The target was a replicative helicase loader/inhibitor from Acetobacterium, possibly a single domain of that protein.

Target sequence: MTKVETTKLLGIIGAMYQSYQVTDEKINIWHLLIKDISFPHAQQALVECLKTSKFPPVAAEIIERAGVIRLIESRMEGSLLDCTGNSIAIKEDERSIYKD

The starting design was a minibinder of 65 residues: QKERLIERFAKIAEELPPEDRKLFKEFAEIFIESGKGEKGLIKLLYHFFGDKEEAKRLFREIKED

Folding the sequences together gives this model.
Amino acid sequence: MTKVETTKLLGIIGAMYQSYQVTDEKINIWHLLIKDISFPHAQQALVECLKTSKFPPVAAEIIERAGVIRLIESRMEGSLLDCTGNSIAIKEDERSIYKD
Amino acid sequence: QKERLIERFAKIAEELPPEDRKLFKEFAEIFIESGKGEKGLIKLLYHFFGDKEEAKRLFREIKED
């Protein structure tokens, strides 16, 4: 993700937590740490952090959860494949199962 | 009330690109459940729509319904 996207991610955290300061230093550090994460995965990781903690997440928490999200989506071929029909269509072998 | 507000934000999400809809709905739910007022919710709208005046207009429409 880009530095602009990192700024947006931190802006969401700053909107959620009244005393959270989004400084240029924080933006630079976070970007260095998360530049290889996709923006959608980082946003979803932030959602999950906010659901499970009262406190602003640190970059390590975003990295960890985004990694899990990326792995899950790789196995499911992305979030749009979460519908049951698409998963079945990709691996449709009820007729290919050997039947005695 | 919170459930109504979440529902209205979910309808607004349909105006976003498909990749943003799920994320916007989830952030909106979190912000509303946390008791965020007009300022926080407008900032959320601004982050996704990218236009401050549109964010204010959308929030006004949500509240008036």

The site lay mainly on two helical stretches of the target, one running from Lys8 to Met16 and the other from Pro40 to Lys51. Its Ile12, Ala15, Met16, Leu46, Val47 and Leu50 offered a nonpolar surface, accompanied by the polar side chains of Lys8, Gln43, Gln44 and Lys51. The binder met it with its second and third helices and the loop between them.

All structures and binding changes described here came from computer prediction, and none was measured at the bench. Each design was built from, and compared with, the best one so far, called the working design.

## Design 1: position 30

Binder Ile30, in the second helix, was changed to Val. The isoleucine had rested against target Met16, Val47, Leu50 and Lys51. The predicted effect of the replacement was stronger binding, and this became the working design.

Val30 kept the contacts with Leu50 and Lys51 but no longer reached Met16 or Val47. Lost contacts do not explain a gain, though a branched side chain one carbon shorter may have let the helices settle together more comfortably.

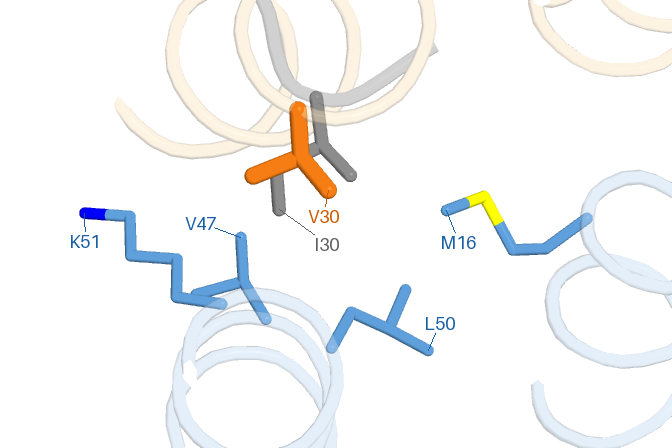
Binder Ile30 to Val beside target Met16, Val47, Leu50 and Lys51, with the old side chain gray, the new one orange and target residues blue. These views use one predicted model apiece and draw its polar contacts as dashes; some don't hold up in repeat predictions, and the text doesn't count them.

## Design 2: positions 19, 31 and 49

The binder's Glu19 went to Ile, Phe31 to Leu and Phe49 to Trp. Only Phe31 had been in steady contact with the target, covering Ile12, Ala15 and Met16. The variant was predicted to associate far less readily than the working design and was dropped.

No reliable bound arrangement emerged. Leucine may have been too small to cover the nonpolar patch under the ring, but the other replacements could also have disturbed the binder's fold.

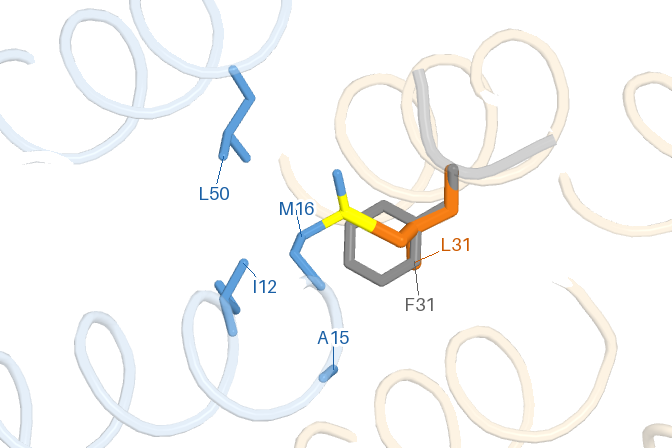
Binder Phe31 to Leu near target Ile12, Ala15, Met16 and Leu50.

## Design 3: positions 23 and 63

Binder Leu23, which lay against target Gln43 and Gln44, became Trp. Lys63, in the fourth helix and without lasting target contact, became Val. Built into the working design, the pair left predicted binding about the same and was not adopted.

Trp23 extended to Pro40 and Val47 as well, and formed a hydrogen bond with Gln43. Binder Phe48 also came against target Ile12. There seemed to be room for a large ring at position 23, although the added contacts brought no clear benefit here.

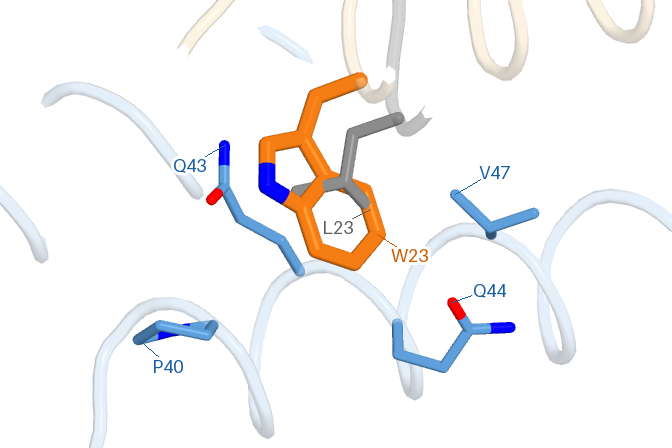
Binder Leu23 to Trp with target Pro40, Gln43, Gln44 and Val47.

## Design 4: positions 23, 36 and 47

In the binder, Leu23 went to Ser, Lys36 to Phe and His47 to Trp. Leu23 had touched target Gln43 and Gln44, and the loop residue Lys36 had lain against Met16 and hydrogen-bonded to its backbone. His47, in the third helix, had contacted Lys8 and Ile12, with a hydrogen bond to the Lys8 backbone. In the model, the set appeared to compromise binding severely, and it was discarded.

The complex could not be placed with confidence. Lost packing at 23, a lost hydrogen bond at 36 and crowding at 47 were all plausible causes.

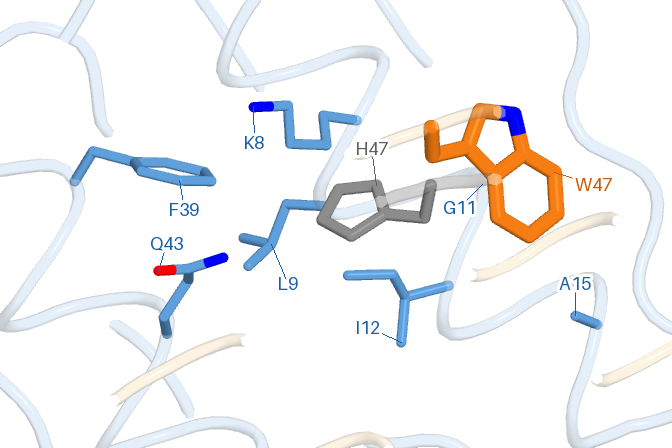
Binder His47 to Trp among target Lys8, Leu9, Gly11, Ile12, Ala15, Phe39 and Gln43.

## Design 5: position 27

Binder Phe27 was changed to Met. Its ring had sat in the middle of the site, against target Ile12, Gln43, Leu46, Val47 and Leu50. The expected effect was much weaker binding, so Phe27 stayed.

The prediction gave no dependable complex. Since methionine is also nonpolar, this lone replacement suggested that hydrophobicity was not enough. A broad, rigid ring probably filled the space between the target's helices in a way that a flexible chain could not.

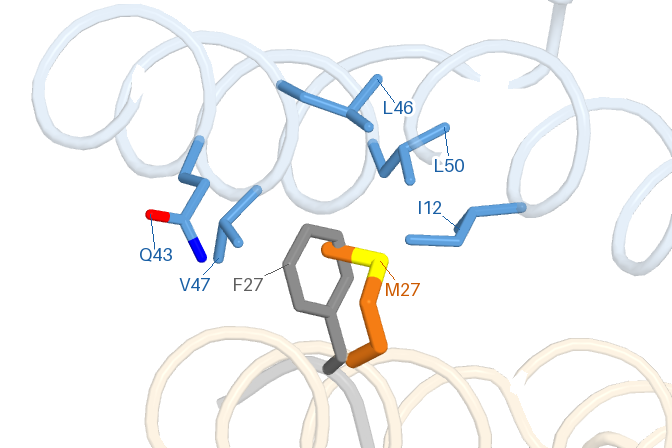
Binder Phe27 to Met with target Ile12, Gln43, Leu46, Val47 and Leu50.

## Design 6: position 23

Binder Leu23, the neighbor of target Gln43 and Gln44, was changed to Asn. This variant was predicted to associate less readily than the working design and was set aside.

Asn23 touched and hydrogen-bonded to Gln43 but lost Gln44, while binder Phe48 picked up target Ile12. A hydrogen bond near the solvent competes with water, and this one probably did not repay the loss of leucine's nonpolar surface.

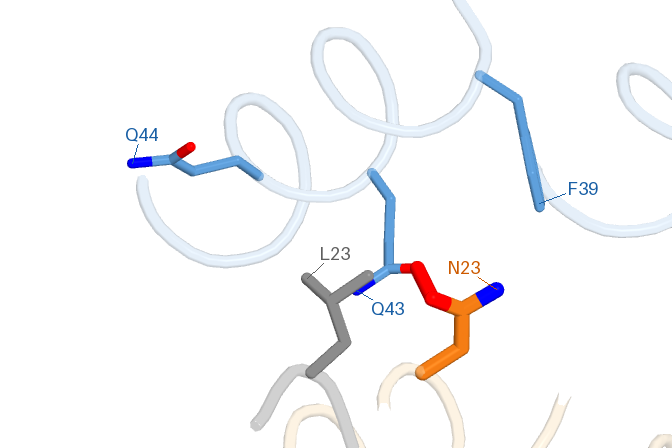
Binder Leu23 to Asn beside target Phe39, Gln43 and Gln44.

## Design 7: positions 20, 34 and 49

The binder's Asp20 became Ala, Ser34 became Val and Phe49 became Arg. Ser34, at the end of the second helix, had touched target Met16, while the others had no steady partner on the target. Introduced together, the replacements sharply loosened modelled binding and were not kept.

No trustworthy pose remained to inspect. Valine may have fitted the helix end poorly, or arginine may have unsettled the binder's own packing where a phenylalanine had been.

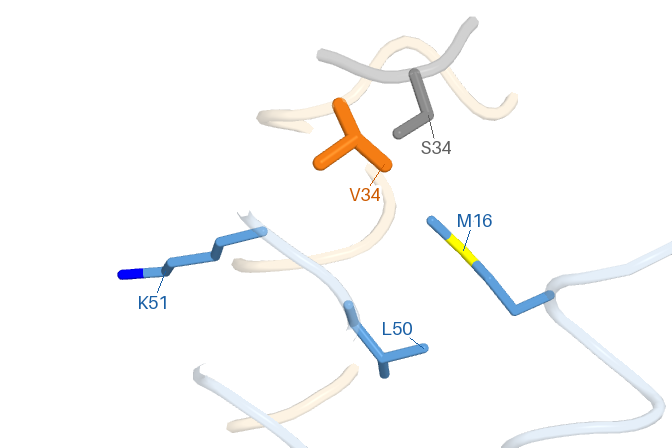
Binder Ser34 to Val near target Met16, Leu50 and Lys51.

## Design 8: positions 23 and 47

Binder Leu23 went to Trp and His47 to Leu. Leu23 had met target Gln43 and Gln44, and His47 had met Lys8 and Ile12, hydrogen-bonding to the Lys8 backbone. By the calculation, the pair appeared to boost binding, and both entered the working design.

Trp23 covered Pro40, Gln43 and Gln44, and Leu47 settled on Gly11 and Ile12. Binder Asp20 gained a salt bridge to target Lys8, which Phe48 now also touched, while binder Glu26 lost its packing against Val47. Leucine plausibly suited the surface left open by glycine's lack of a side chain. Trp23 had brought no gain in design 3, which pointed toward Leu47 or the combination, but Leu47 was never tested alone.

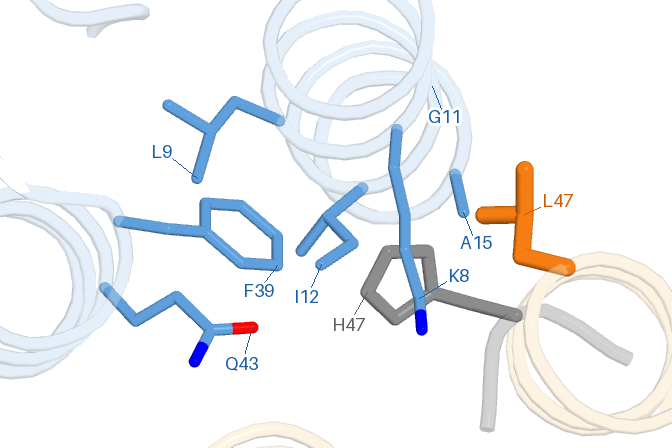
Binder His47 to Leu among target Lys8, Leu9, Gly11, Ile12, Ala15, Phe39 and Gln43.

## Design 9: positions 31 and 36

Binder Phe31 became Asn and Lys36 became Leu. Phe31 had covered target Ile12, Ala15 and Met16, and Lys36 had both packed against Met16 and hydrogen-bonded to its backbone. The predicted result was weaker binding, and the working design stood.

Each new residue touched only Met16, and the backbone hydrogen bond was gone. Binder Phe27 and Leu44 gained contact with Met16, and Glu26 formed a salt bridge with target Lys51. These apparently did not offset trading a ring for a small polar group, losing the hydrogen bond, or both.

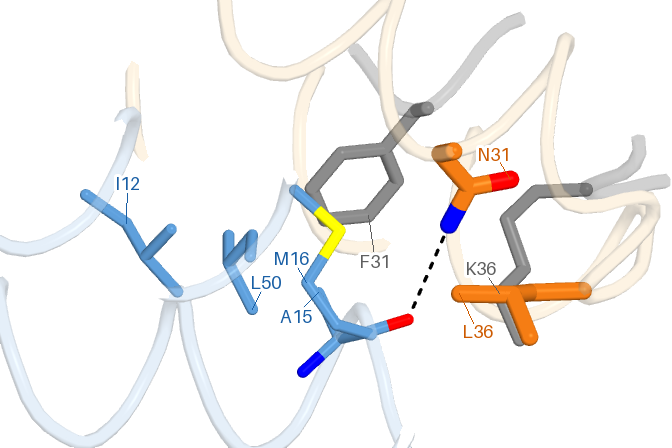
Binder Phe31 to Asn and Lys36 to Leu with target Ile12, Ala15, Met16 and Leu50.

## Design 10: position 48

Binder Phe48, in the third helix and resting on target Lys8, was changed to Leu. The variant was computed to associate far less readily, so Phe48 was retained.

No convincing complex was found, a larger effect than the modest contact would suggest. The ring may have both lain along the lysine's hydrocarbon chain and braced the binder's own helices.

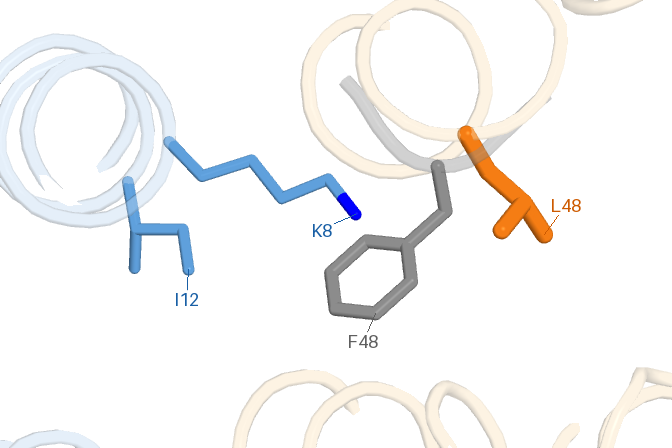
Binder Phe48 to Leu beside target Lys8 and Ile12.

## Design 11: position 43

Binder Lys43, which touched target Ala15 from the third helix, became Gln. Placed in the working design, the replacement roughly preserved predicted binding and was not carried forward.

Gln43 made the same contact. The positive charge therefore seemed dispensable, with either side chain able to lay its carbon stem against the alanine.

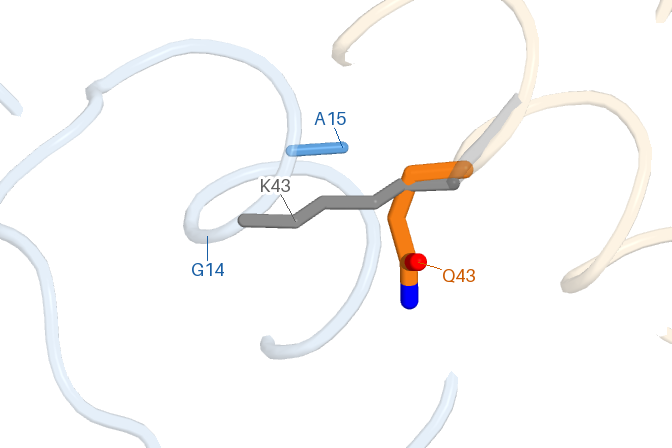
Binder Lys43 to Gln next to target Gly14 and Ala15.

## Design 12: positions 31, 39 and 43

The binder's Phe31 went to Tyr, Lys39 to Leu and Lys43 to Pro. Phe31 had contacted target Ile12, Ala15 and Met16, Lys43 had contacted Ala15, and Lys39 had no regular contact. In the prediction, these appeared to compromise binding heavily and were dropped.

The binder had no well-defined position on the target. Proline could have distorted the third helix, and tyrosine could have pushed a hydroxyl into a nonpolar patch, but the effects could not be separated.

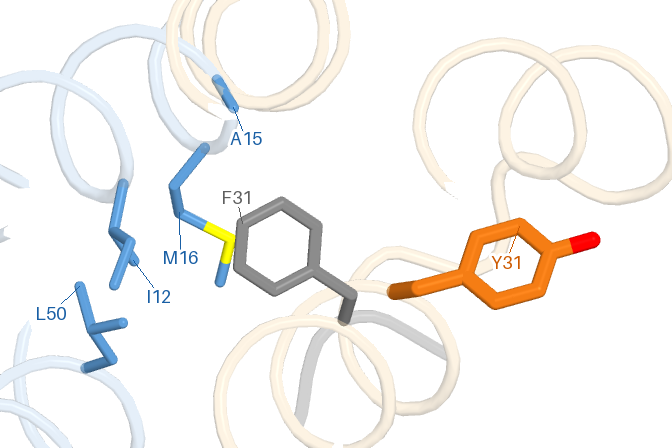
Binder Phe31 to Tyr, laid onto the earlier design's pose, with target Ile12, Ala15, Met16 and Leu50.

## Design 13: positions 20, 22 and 23

Binder Asp20 became Ser, Lys22 became Ile and Trp23 became Val. Asp20 had formed the salt bridge with target Lys8, Trp23 had covered Pro40, Gln43 and Gln44, and Lys22 had no steady target contact. The expected effect was weaker binding, and none was kept.

Neither Ser20 nor Ile22 engaged the target, and Val23 reached only Gln43, although binder Glu26 regained Val47. The missing charge pair and the smaller footprint at 23 were both likely contributors.

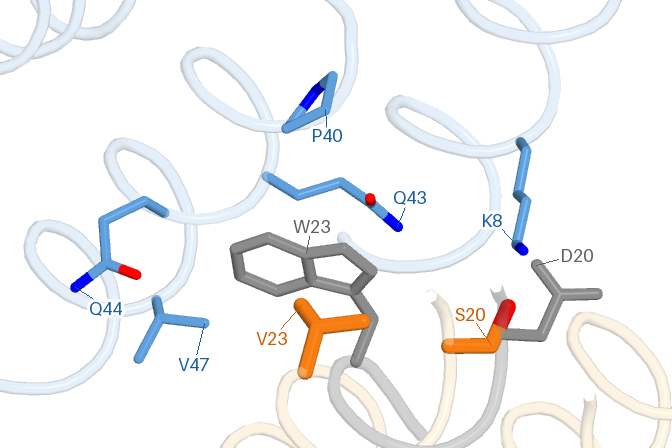
Binder Trp23 to Val and Asp20 to Ser with target Lys8, Pro40, Gln43, Gln44 and Val47.

## Design 14: positions 34, 59 and 64

The binder's Ser34 went to Lys, Phe59 to Tyr and Glu64 to Ser. Ser34 had only grazed target Met16, and the other two, in the fourth helix, had no sustained target contact. The variant was predicted to associate more readily and became the working design.

Lys34 lay against Met16 and hydrogen-bonded to the backbone of Leu50 and Ser53. Carbonyl groups at the end of a helix often lack partners, and a long side chain with a positive tip is well suited to capping them. Tyr59 and Ser64 stayed clear of the target, making Lys34 the most plausible cause, though it was not isolated.

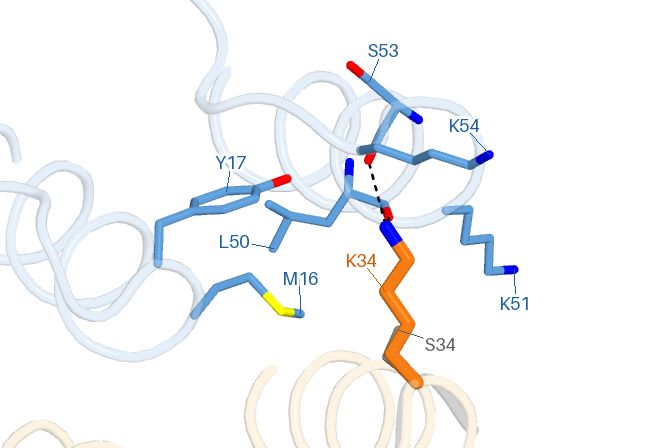
Binder Ser34 to Lys with target Met16, Tyr17, Leu50, Lys51, Ser53 and Lys54.

## Design 15: positions 23, 30 and 31

Binder Trp23 became Thr, Val30 became Met and Phe31 became Leu. On the target, Trp23 had by then been touching Pro40, Gln43, Gln44 and Val47, Val30 had met Leu50 and Lys51, and Phe31 had covered Ile12, Ala15 and Met16. Built into the working design, the set greatly loosened computed binding and was discarded.

No credible bound structure resulted. Removing two rings while lengthening position 30 probably spoiled the fit of the second helix. Leu31 had also featured in design 2, again with other replacements.

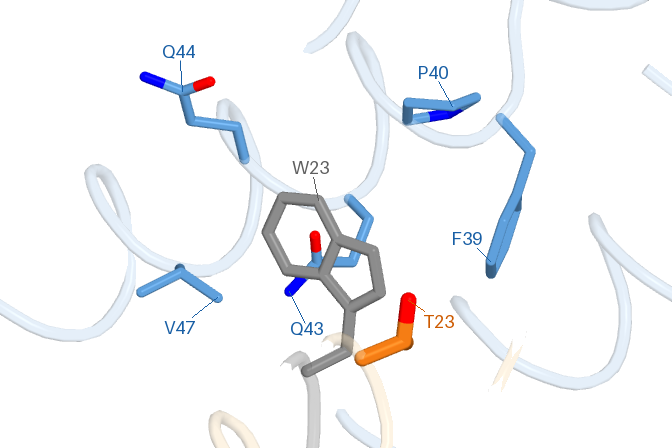
Binder Trp23 to Thr near target Phe39, Pro40, Gln43, Gln44 and Val47.

## Design 16: positions 15, 26 and 65

The binder's Glu15 went to Gln, Glu26 to Leu and Asp65 to Asn. Glu26 had brushed target Gln44 and Val47, while Glu15, in the first helix, and the terminal Asp65 had no steady target contact. According to the model, the set appeared to boost binding, and it was adopted.

Leu26 made the same faint contacts, Gln15 and Asn65 remained off the interface, and Trp23 lost Val47. The contacts did not explain the gain. Every replacement removed a negative charge, so an effect of overall charge was possible.

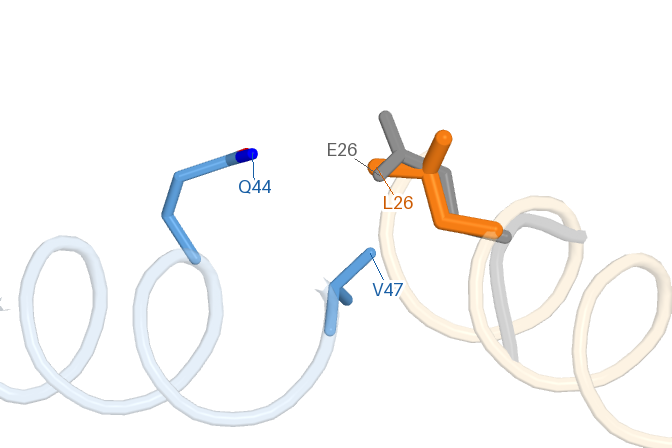
Binder Glu26 to Leu beside target Gln44 and Val47.

## The final design

Design 16 was the best overall, with a confidently modelled interface and far better predicted binding than the start. It carried Gln15, Trp23, Leu26, Val30, Lys34, Leu47, Tyr59, Ser64 and Asn65.

Final sequence: QKERLIERFAKIAEQLPPEDRKWFKLFAEVFIEKGKGEKGLIKLLYLFFGDKEEAKRLYREIKSN

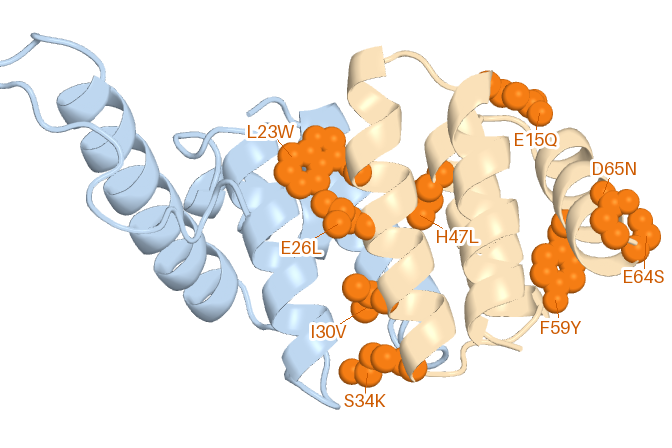
The whole final complex, with the target pale blue, the binder pale orange and side chains that differ from the start as orange spheres.

## What the target wanted

The predictions favored an aromatic center. Binder Phe27 sat between target Ile12 and the Leu46, Val47 and Leu50 surface, and Phe48 lay against Lys8 and Ile12. A nonaromatic replacement at either was enough to undo the modelled complex. Phe31 covered Ile12, Ala15 and Met16, and every design that replaced it fared worse, though always with other changes.

Around that center, the favored binder residues were a compact Val30 against target Leu50 and Lys51, a nonpolar Leu47 over Gly11 and Ile12, and Leu or Trp at 23 by Gln43 and Gln44. The best design also paired Asp20 with target Lys8 and used Lys34 and Lys36 to reach the target backbone, at Leu50 and Ser53 and at Met16 respectively. Binder position 43 accepted Lys or Gln.

The predictions argued against giving up the phenylalanines or putting a small or polar residue at 23. Less certainly, they discouraged a proline in the third helix and the loss of Lys36 or the Asp20 salt bridge.